# An antibody Fv against a Fodinibius helix-turn-helix protein

The target is a helix-turn-helix protein from Fodinibius, possibly a single domain of something larger. The site is a largely helical surface where charged side chains surround a tyrosine and a methionine.

Target sequence: MASTLFTYFVSLCIYSSMEKQRVQKLFGEGIYEVRMSKNLKQSDVAEKGRLDVTYVSDLERGKYMPSLLTVLKLAKGLGVSPSELINTLQDKDLG

Starting antibody Fv: VH: EVQLVESGGGLVKPGGSLKLSCAASGFTIISSSMSWVRQTPEKRLEWVAMIKKYSGEKYYPDSVKGRFTISRDNAKNTLYLQMSSLRSEDTAMYYCARSYLHGALDYWGQGTLVTVSA VL: DIQMTQSPASQSASLGESVTITCLASQTIEYVLAWYQQKPGKSPQLLIYAADLLADGVPSRFSGSGSGTKFSFKISSLQAEDFVSYYCQQSYGFPWTFGGGTKLEIK

Computed backbone of the complex, before any changes:
Amino acid sequence: MASTLFTYFVSLCIYSSMEKQRVQKLFGEGIYEVRMSKNLKQSDVAEKGRLDVTYVSDLERGKYMPSLLTVLKLAKGLGVSPSELINTLQDKDLG
Amino acid sequence: EVQLVESGGGLVKPGGSLKLSCAASGFTIISSSMSWVRQTPEKRLEWVAMIKKYSGEKYYPDSVKGRFTISRDNAKNTLYLQMSSLRSEDTAMYYCARSYLHGALDYWGQGTLVTVSA
Amino acid sequence: DIQMTQSPASQSASLGESVTITCLASQTIEYVLAWYQQKPGKSPQLLIYAADLLADGVPSRFSGSGSGTKFSFKISSLQAEDFVSYYCQQSYGFPWTFGGGTKLEIK
Repeated sequence: MASTLFTYFVSLCIYSSMEKQRVQKLFGEGIYEVRMSKNLKQSDVAEKGRLDVTYVSDLERGKYMPSLLTVLKLAKGLGVSPSELINTLQDKDLG
Repeated sequence: EVQLVESGGGLVKPGGSLKLSCAASGFTIISSSMSWVRQTPEKRLEWVAMIKKYSGEKYYPDSVKGRFTISRDNAKNTLYLQMSSLRSEDTAMYYCARSYLHGALDYWGQGTLVTVSA
Repeated sequence: DIQMTQSPASQSASLGESVTITCLASQTIEYVLAWYQQKPGKSPQLLIYAADLLADGVPSRFSGSGSGTKFSFKISSLQAEDFVSYYCQQSYGFPWTFGGGTKLEIK
């Protein structure tokens, strides 16, 4: 009973972490695709959005879950609405 | 588990046509960008088509543009490559592949051989 | 078109050694480079994406580095199964292109 419950909780933690990483990677791909469709450099996005250029690169590569503030800054840097940026995620891809 | 199984390869004369299929399982094909990549007898890898997830926008290199058409049937969970006006330089092993991030290809099928010879 | 120049075309090494393979892009591809392993008679398998990120299940002896136009792929502590072929691929710009490949041979 206790060993079974521990195994269950560990599995839930692993599954939740995998979903977070999946969202990070999907969002990163989304900002990359928008930037490329507009023929923008990472530095252009960083400058206009008041973000660090290394952080823009890390976000595109799926290393971080962005805060809402970061999403707003990215949208400004990319020249799109925040909703356009979020729409690059297809929610049914999350599982 | 994710599986991709190509079929439809064979021997065809120059100028002929062939339709390749790629049956996907373990994921819903519309949810991933999908590509066809060929490997020549000299072992060079050449990307030949991509269809974007959801939107279905299609991309080709100039070497096949106008001759090859990528498509998918979401109900059958299958990717296709329609090839026409085939040339000897189209002889290759044809793989279907699933995009991961930024066009990296995380799953490949076993390939289907296309031979274009008089 | 973005040309990928991969070197060397072949390389010999002994078990336990380390090797480095290089890809040069004809123009910047930022970080958008993948590395693949291909065993004889098999399809390619993804090892590295986004220049330096390991694909799931890939041993840590494989690593990648670089940005812009110059990229390196390293195998540390070579094992017998590593003596196969490797390819880089850019997907920064259409058409997507591959390096010419490197065949790794046991000395």

None of these antibodies has been made or assayed, so all structures and outcomes are computed rather than measured. Numbering is sequential along each chain. Antibody residues are labelled heavy or light, and unlabelled residues are the target's.

Initially, the heavy chain meets Lys25, Glu29 and Glu33, the light chain meets Arg35, Met36 and Arg61, and both reach Tyr32 and Glu60. Each round applies one or two swaps to the reference, the best design so far.

## The light-chain loops and CDR-H3

Round 1 combines heavy Leu101→Arg with light Glu30→Asp. The leucine, in CDR-H3, lies against Lys25 and Glu29. The glutamate, in CDR-L1, forms a salt bridge with Arg35, touches Gln42 and sits near the like-charged Glu60. The modelled complex is much looser than with the reference.

The antibody shifts, and the arginine only grazes the leucine's partners. The aspartate hydrogen-bonds to Ser57 but loses Arg35, perhaps because it is one carbon shorter. Either swap could be responsible.

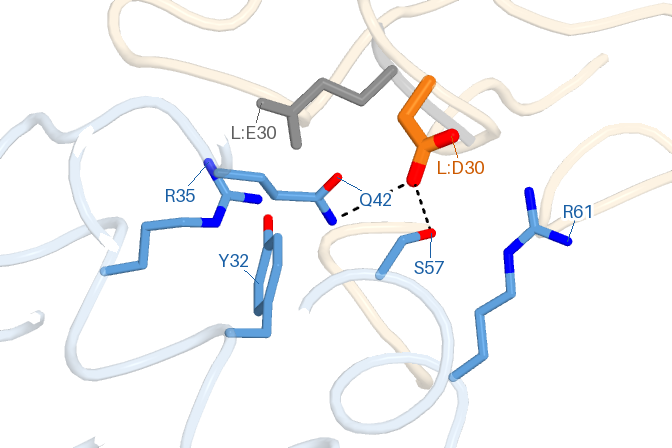
Light Glu30→Asp near target Arg35, Gln42 and Ser57, with the old side chain gray, the new one orange and target residues blue. Only one of the repeated predictions is pictured each time, with dashes for its possible hydrogen bonds; some don't hold up in repeat predictions, and the text doesn't count them.

Round 2 tries light Tyr31→Pro, replacing a residue that hydrogen-bonds to Glu60 and rests against Glu60 and Arg61. Binding drops sharply, according to the model. No reliable pose emerges, so the cause is uncertain, but proline both removes the aromatic ring and constrains the backbone.

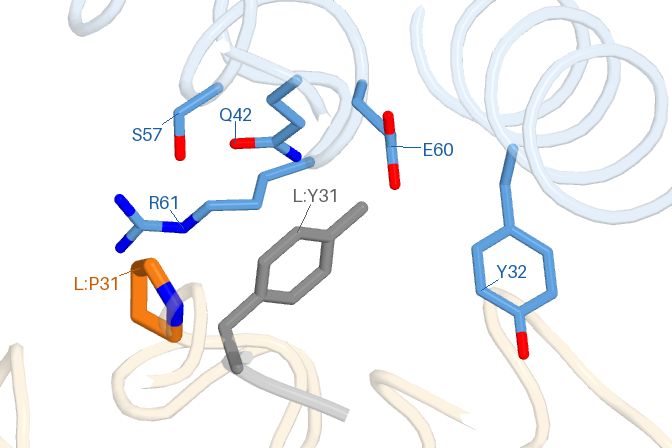
Light Tyr31→Pro near target Tyr32, Glu60 and Arg61.

Round 3 pairs light Asp52→Leu in CDR-L2 with light Ser91→Gly in CDR-L3. The aspartate forms a salt bridge with Arg61, while the serine just brushes Tyr32. With these swaps, the antibody is predicted to bind far worse. It cannot be placed with confidence. Losing the charge pair is a plausible cause, although glycine may also loosen its loop.

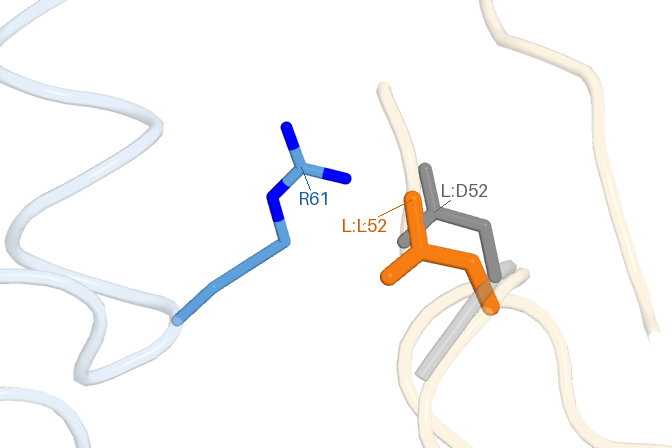
Light Asp52→Leu beside target Arg61.

Round 4 makes light Leu53→Thr, at a CDR-L2 position in faint contact with Arg61 and Lys63. The swap produces no net change in predicted binding. Threonine just reaches Lys63, and light Ala50 now meets Arg61. The leucine apparently contributes little here, and the reference stays.

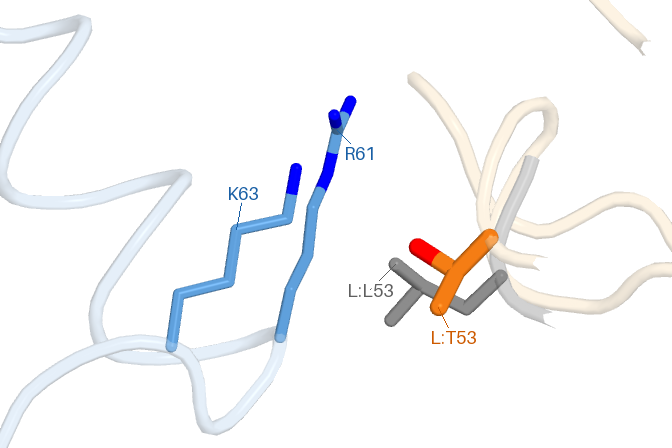
Light Leu53→Thr near target Arg61 and Lys63.

Round 5 makes heavy Leu105→Phe, at a CDR-H3 position with no steady target contact. The modelled complex is about as tight as before. Phenylalanine makes no lasting contact either, which probably explains the indifference, although heavy-chain contacts with Glu33 and Lys92 lapse. The swap is not kept.

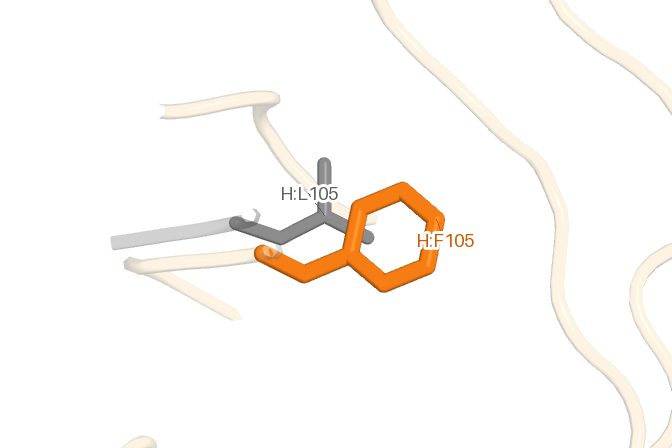
Heavy Leu105→Phe, with no target residue close enough to draw.

Round 6 tries light Glu30→Asn with light Ser91→Met, replacing the partner of Arg35 and the small residue beside Tyr32. Computed binding falls steeply, and no dependable pose is found. Asparagine cannot form a salt bridge, and methionine may crowd its surroundings, but the two effects cannot be separated.

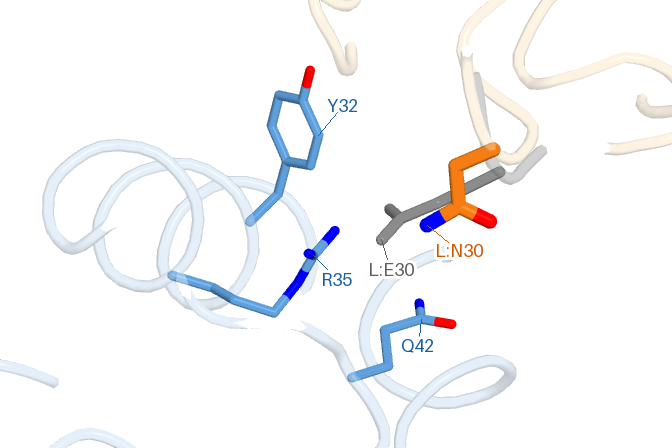
Light Glu30→Asn near target Tyr32, Arg35 and Gln42.

## Around target Glu60, Arg61 and Lys63

Round 7 combines light Tyr31→Gly with light Leu53→Ala, removing the ring on Glu60 and Arg61 and trimming the side chain near Arg61 and Lys63. This antibody is expected to bind far worse.

Glycine scarcely reaches Arg61, alanine holds no steady contact, and the shifted pose loses the Arg35 salt bridge and the packing on Met36. Taken with round 2, this suggests that the ring helps seat the light chain.

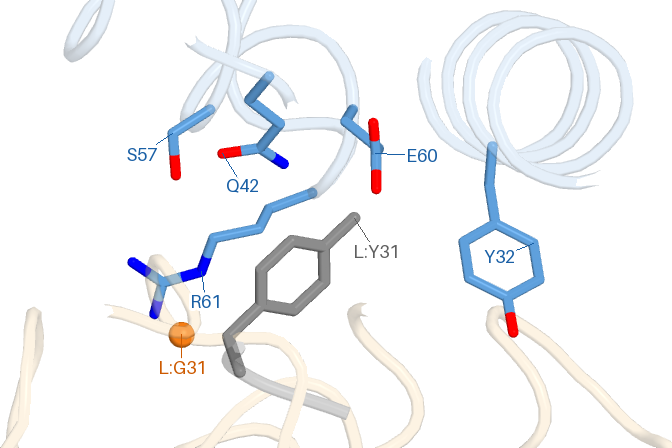
Light Tyr31→Gly near target Tyr32, Glu60 and Arg61.

Round 8 pairs heavy Ser31→Lys in CDR-H1 with light Tyr31→Phe. The serine grazes Asp93, and the tyrosine is again the one on Glu60 and Arg61. Together they produce a gain in predicted binding, and both enter the reference.

The lysine has no steady partner. Phenylalanine gives up the hydrogen bond but packs against Tyr32 as well as Glu60 and Arg61. Light Asp52 and light Leu53 both engage Lys63, while heavy-chain contacts with Glu33 and Lys92 disappear. Better light-chain seating may explain the gain, though neither swap is tested alone.

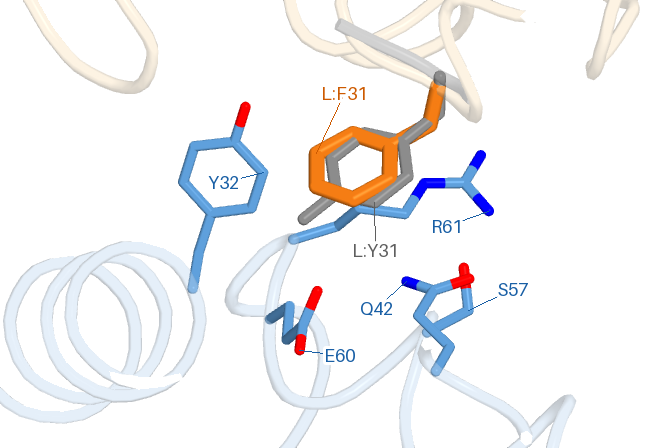
Light Tyr31→Phe among target Tyr32, Glu60 and Arg61.

Round 9 makes light Leu53→Met, where the leucine now lies against Arg61 and Lys63. The modelled complex is tighter than with the reference, so methionine is carried forward. Its partners are unchanged, leaving the gain unexplained by contacts alone. A flexible, unbranched side chain may fit better along the hydrocarbon stems of arginine and lysine.

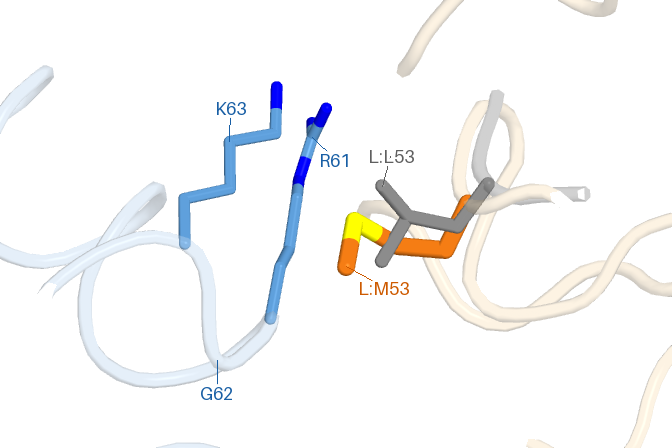
Light Leu53→Met beside target Arg61, Gly62 and Lys63.

## CDR-H3 and CDR-L3

Round 10 tries heavy His102→Leu with light Met53→Ile. The histidine packs against Glu29 and Tyr32, makes a backbone hydrogen bond with Glu29, and bonds to the backbone of Glu60. The methionine covers Arg61 and Lys63. Binding drops greatly in the model.

Isoleucine retains both partners, whereas leucine keeps only Tyr32. The lost hydrogen bonds are the likelier cause, but isoleucine's branching may contribute.

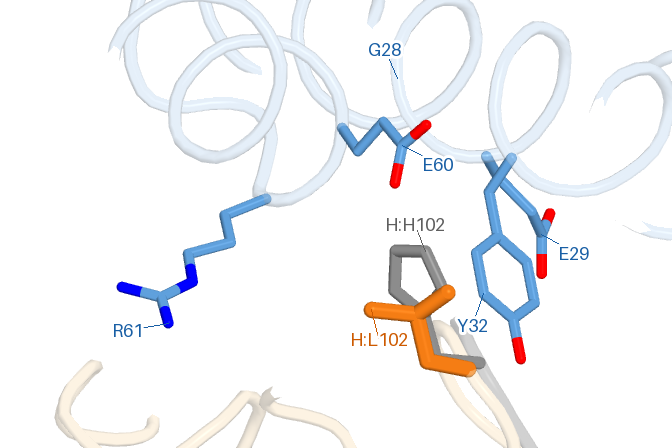
Heavy His102→Leu near target Glu29, Tyr32 and Glu60.

Round 11 makes light Tyr92→Glu, replacing the CDR-L3 ring that rests on Met36. The antibody is predicted to bind much worse. The new glutamate pairs with Arg35, but light Glu30 loses that same partner, and light Phe31 loses Tyr32. The swap seems to surrender nonpolar packing merely to relocate a salt bridge.

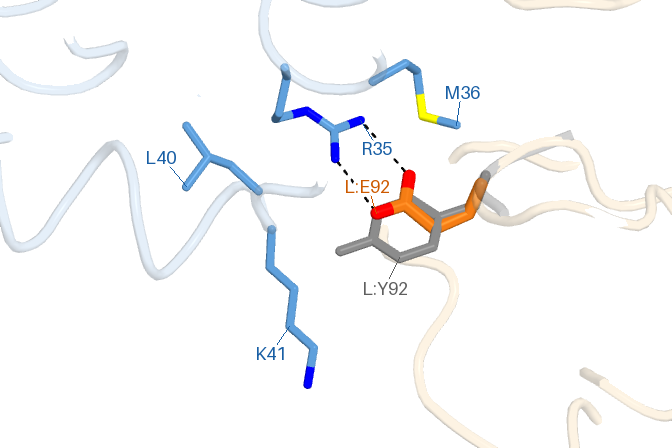
Light Tyr92→Glu near target Arg35 and Met36, with the old binder laid onto the new pose.

Round 12 makes heavy His102→Tyr, at the position touching Glu29, Tyr32 and Glu60. It produces a large loss in computed binding. Tyrosine reproduces the histidine's contacts, and only the contact of heavy Tyr54 with Asp91 is lost, so the contacts offer little explanation. With leucine also faring poorly, histidine's particular size and polarity may matter.

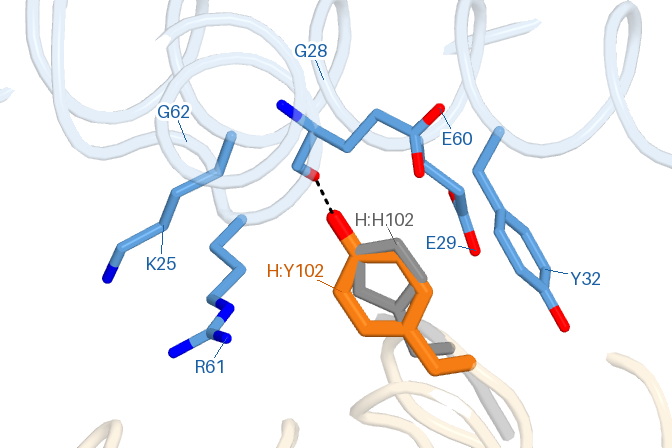
Heavy His102→Tyr among target Glu29, Tyr32 and Glu60.

## CDR-H2 and the surface around target Tyr32 and Arg61

Round 13 combines heavy Lys53→Arg with light Phe31→Tyr. The lysine, in CDR-H2, sits near the like-charged Lys92, and the phenylalanine touches Tyr32, Glu60 and Arg61. The modelled complex is about as tight as the reference, which is retained.

Arginine gains a salt bridge with Glu33 but stays near Lys92. Tyrosine keeps the packing and restores the Glu60 hydrogen bond. These added bonds may only repay the cost of displacing water, and they caution against crediting round 8 to phenylalanine alone.

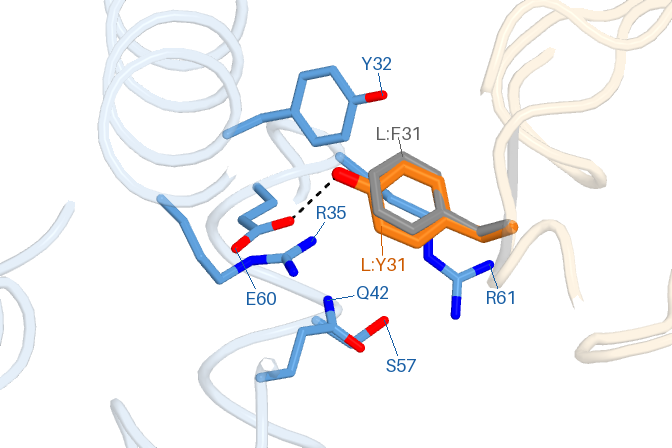
Light Phe31→Tyr among target Tyr32, Glu60 and Arg61.

Round 14 tries light Asp52→Ala, replacing the salt-bridge partner of both Arg61 and Lys63. Predicted binding drops. Alanine hardly reaches Arg61, and light Met53 loses Lys63. This single swap supports the inference from round 3 that these basic residues favor a nearby negative charge.

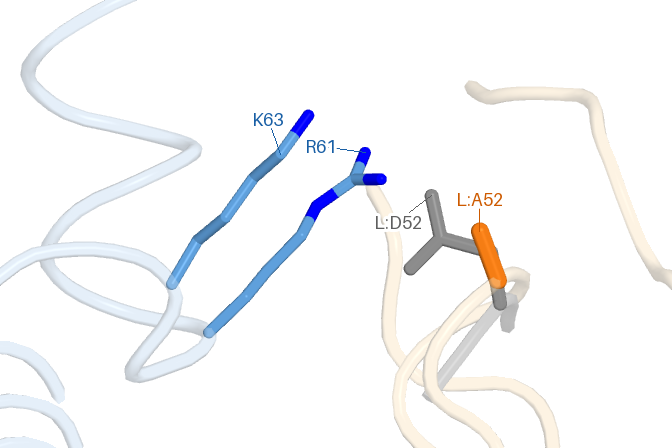
Light Asp52→Ala near target Arg61 and Lys63.

Round 15 pairs light Ala50→Tyr with light Met53→Ala in CDR-L2. Both old residues touch Arg61, and the methionine also meets Lys63. The antibody is expected to bind far worse, and the model settles on no trustworthy pose. Tyrosine may be too bulky, alanine may leave a gap, or both.

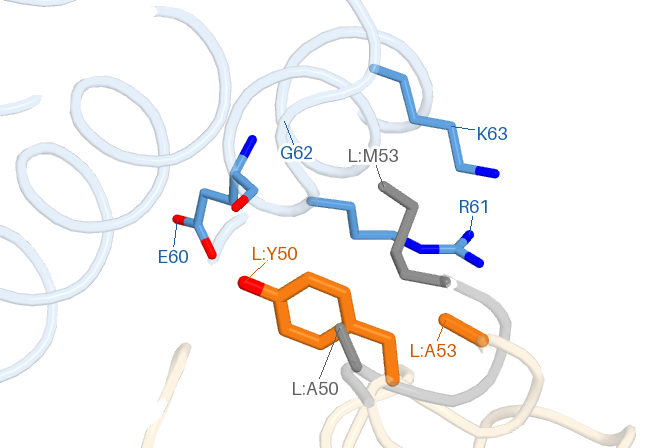
Light Ala50→Tyr and light Met53→Ala near target Arg61 and Lys63.

Round 16 combines light Tyr49→Asp with light Tyr92→Ile. The first tyrosine, in the framework, skims Lys25 and Arg61, and the second rests on Met36. The pair produces a loss in predicted binding.

Aspartate finds no steady partner, isoleucine still meets Met36, and light Met53 loses Arg61. The framework ring may support CDR-L2, or isoleucine may cover Met36 less well.

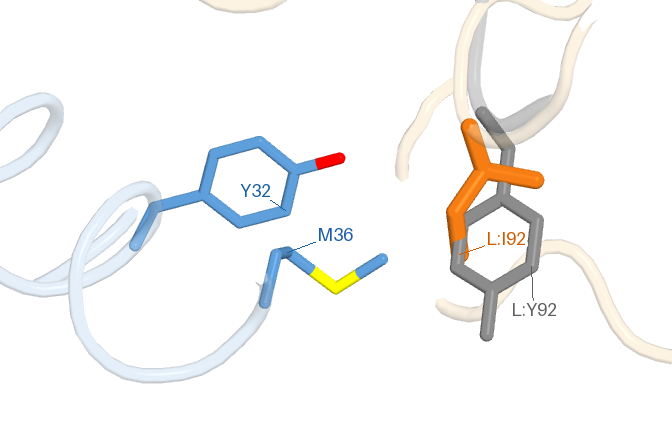
Light Tyr92→Ile near target Tyr32 and Met36.

Round 17 makes light Val32→Thr, at a CDR-L1 position against Tyr32. The modelled complex is looser than with the reference. Threonine has nearly the same shape and keeps the contact, so the likely cost is a hydroxyl placed where a methyl group suits the aromatic ring.

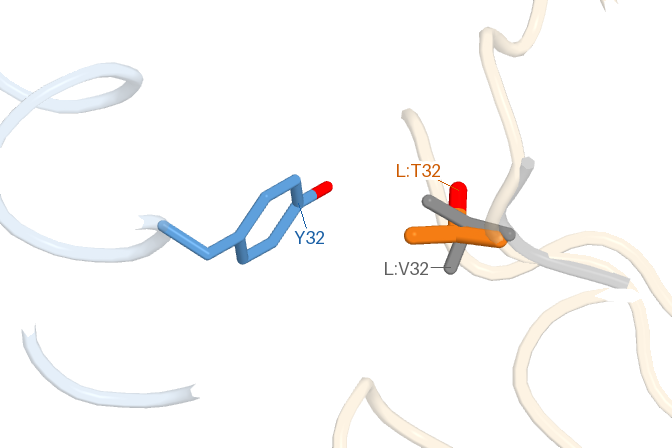
Light Val32→Thr beside target Tyr32.

## The whole interface

The best design is the reference from round 9, carrying heavy Ser31→Lys, light Tyr31→Phe and light Leu53→Met. It is predicted to bind far better than the starting antibody, and its interface is modelled with confidence.

Final sequence: VH: EVQLVESGGGLVKPGGSLKLSCAASGFTIIKSSMSWVRQTPEKRLEWVAMIKKYSGEKYYPDSVKGRFTISRDNAKNTLYLQMSSLRSEDTAMYYCARSYLHGALDYWGQGTLVTVSA VL: DIQMTQSPASQSASLGESVTITCLASQTIEFVLAWYQQKPGKSPQLLIYAADMLADGVPSRFSGSGSGTKFSFKISSLQAEDFVSYYCQQSYGFPWTFGGGTKLEIK

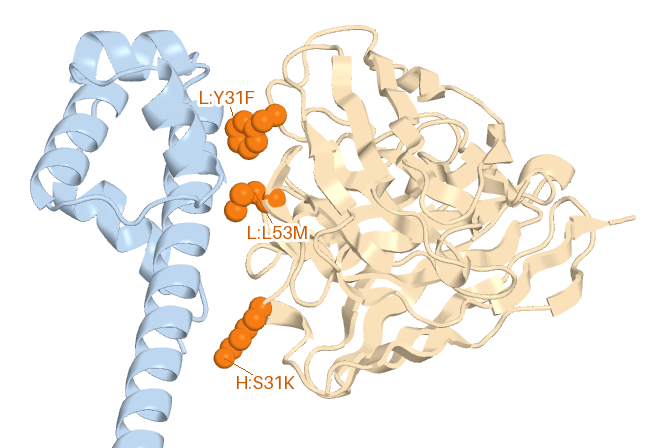
The final complex, with the target pale blue, the binder pale orange and side chains that differ from the start as orange spheres.

The predictions favor a closely packed center around Tyr32, Glu60 and Arg61, with an aromatic ring at light 31, nonpolar valine at light 32 and histidine at heavy 102. Flanking it, they favor tyrosine at light 92 against Met36 and methionine at light 53 along Arg61 and Lys63. The target's basic residues appear to want acidic partners: light Glu30 for Arg35, and light Asp52 for Arg61 and Lys63. Light Asp56 also pairs with Lys25, though it is never varied.

On evidence from paired swaps only, heavy Leu101 and light Ala50, Tyr49 and Ser91 are best left in place. The predictions argue against removing the ring at light 31, neutralizing light Asp52, replacing heavy His102 with leucine or tyrosine, and putting polar groups in place of the packing on Tyr32 or Met36, even when a new salt bridge results.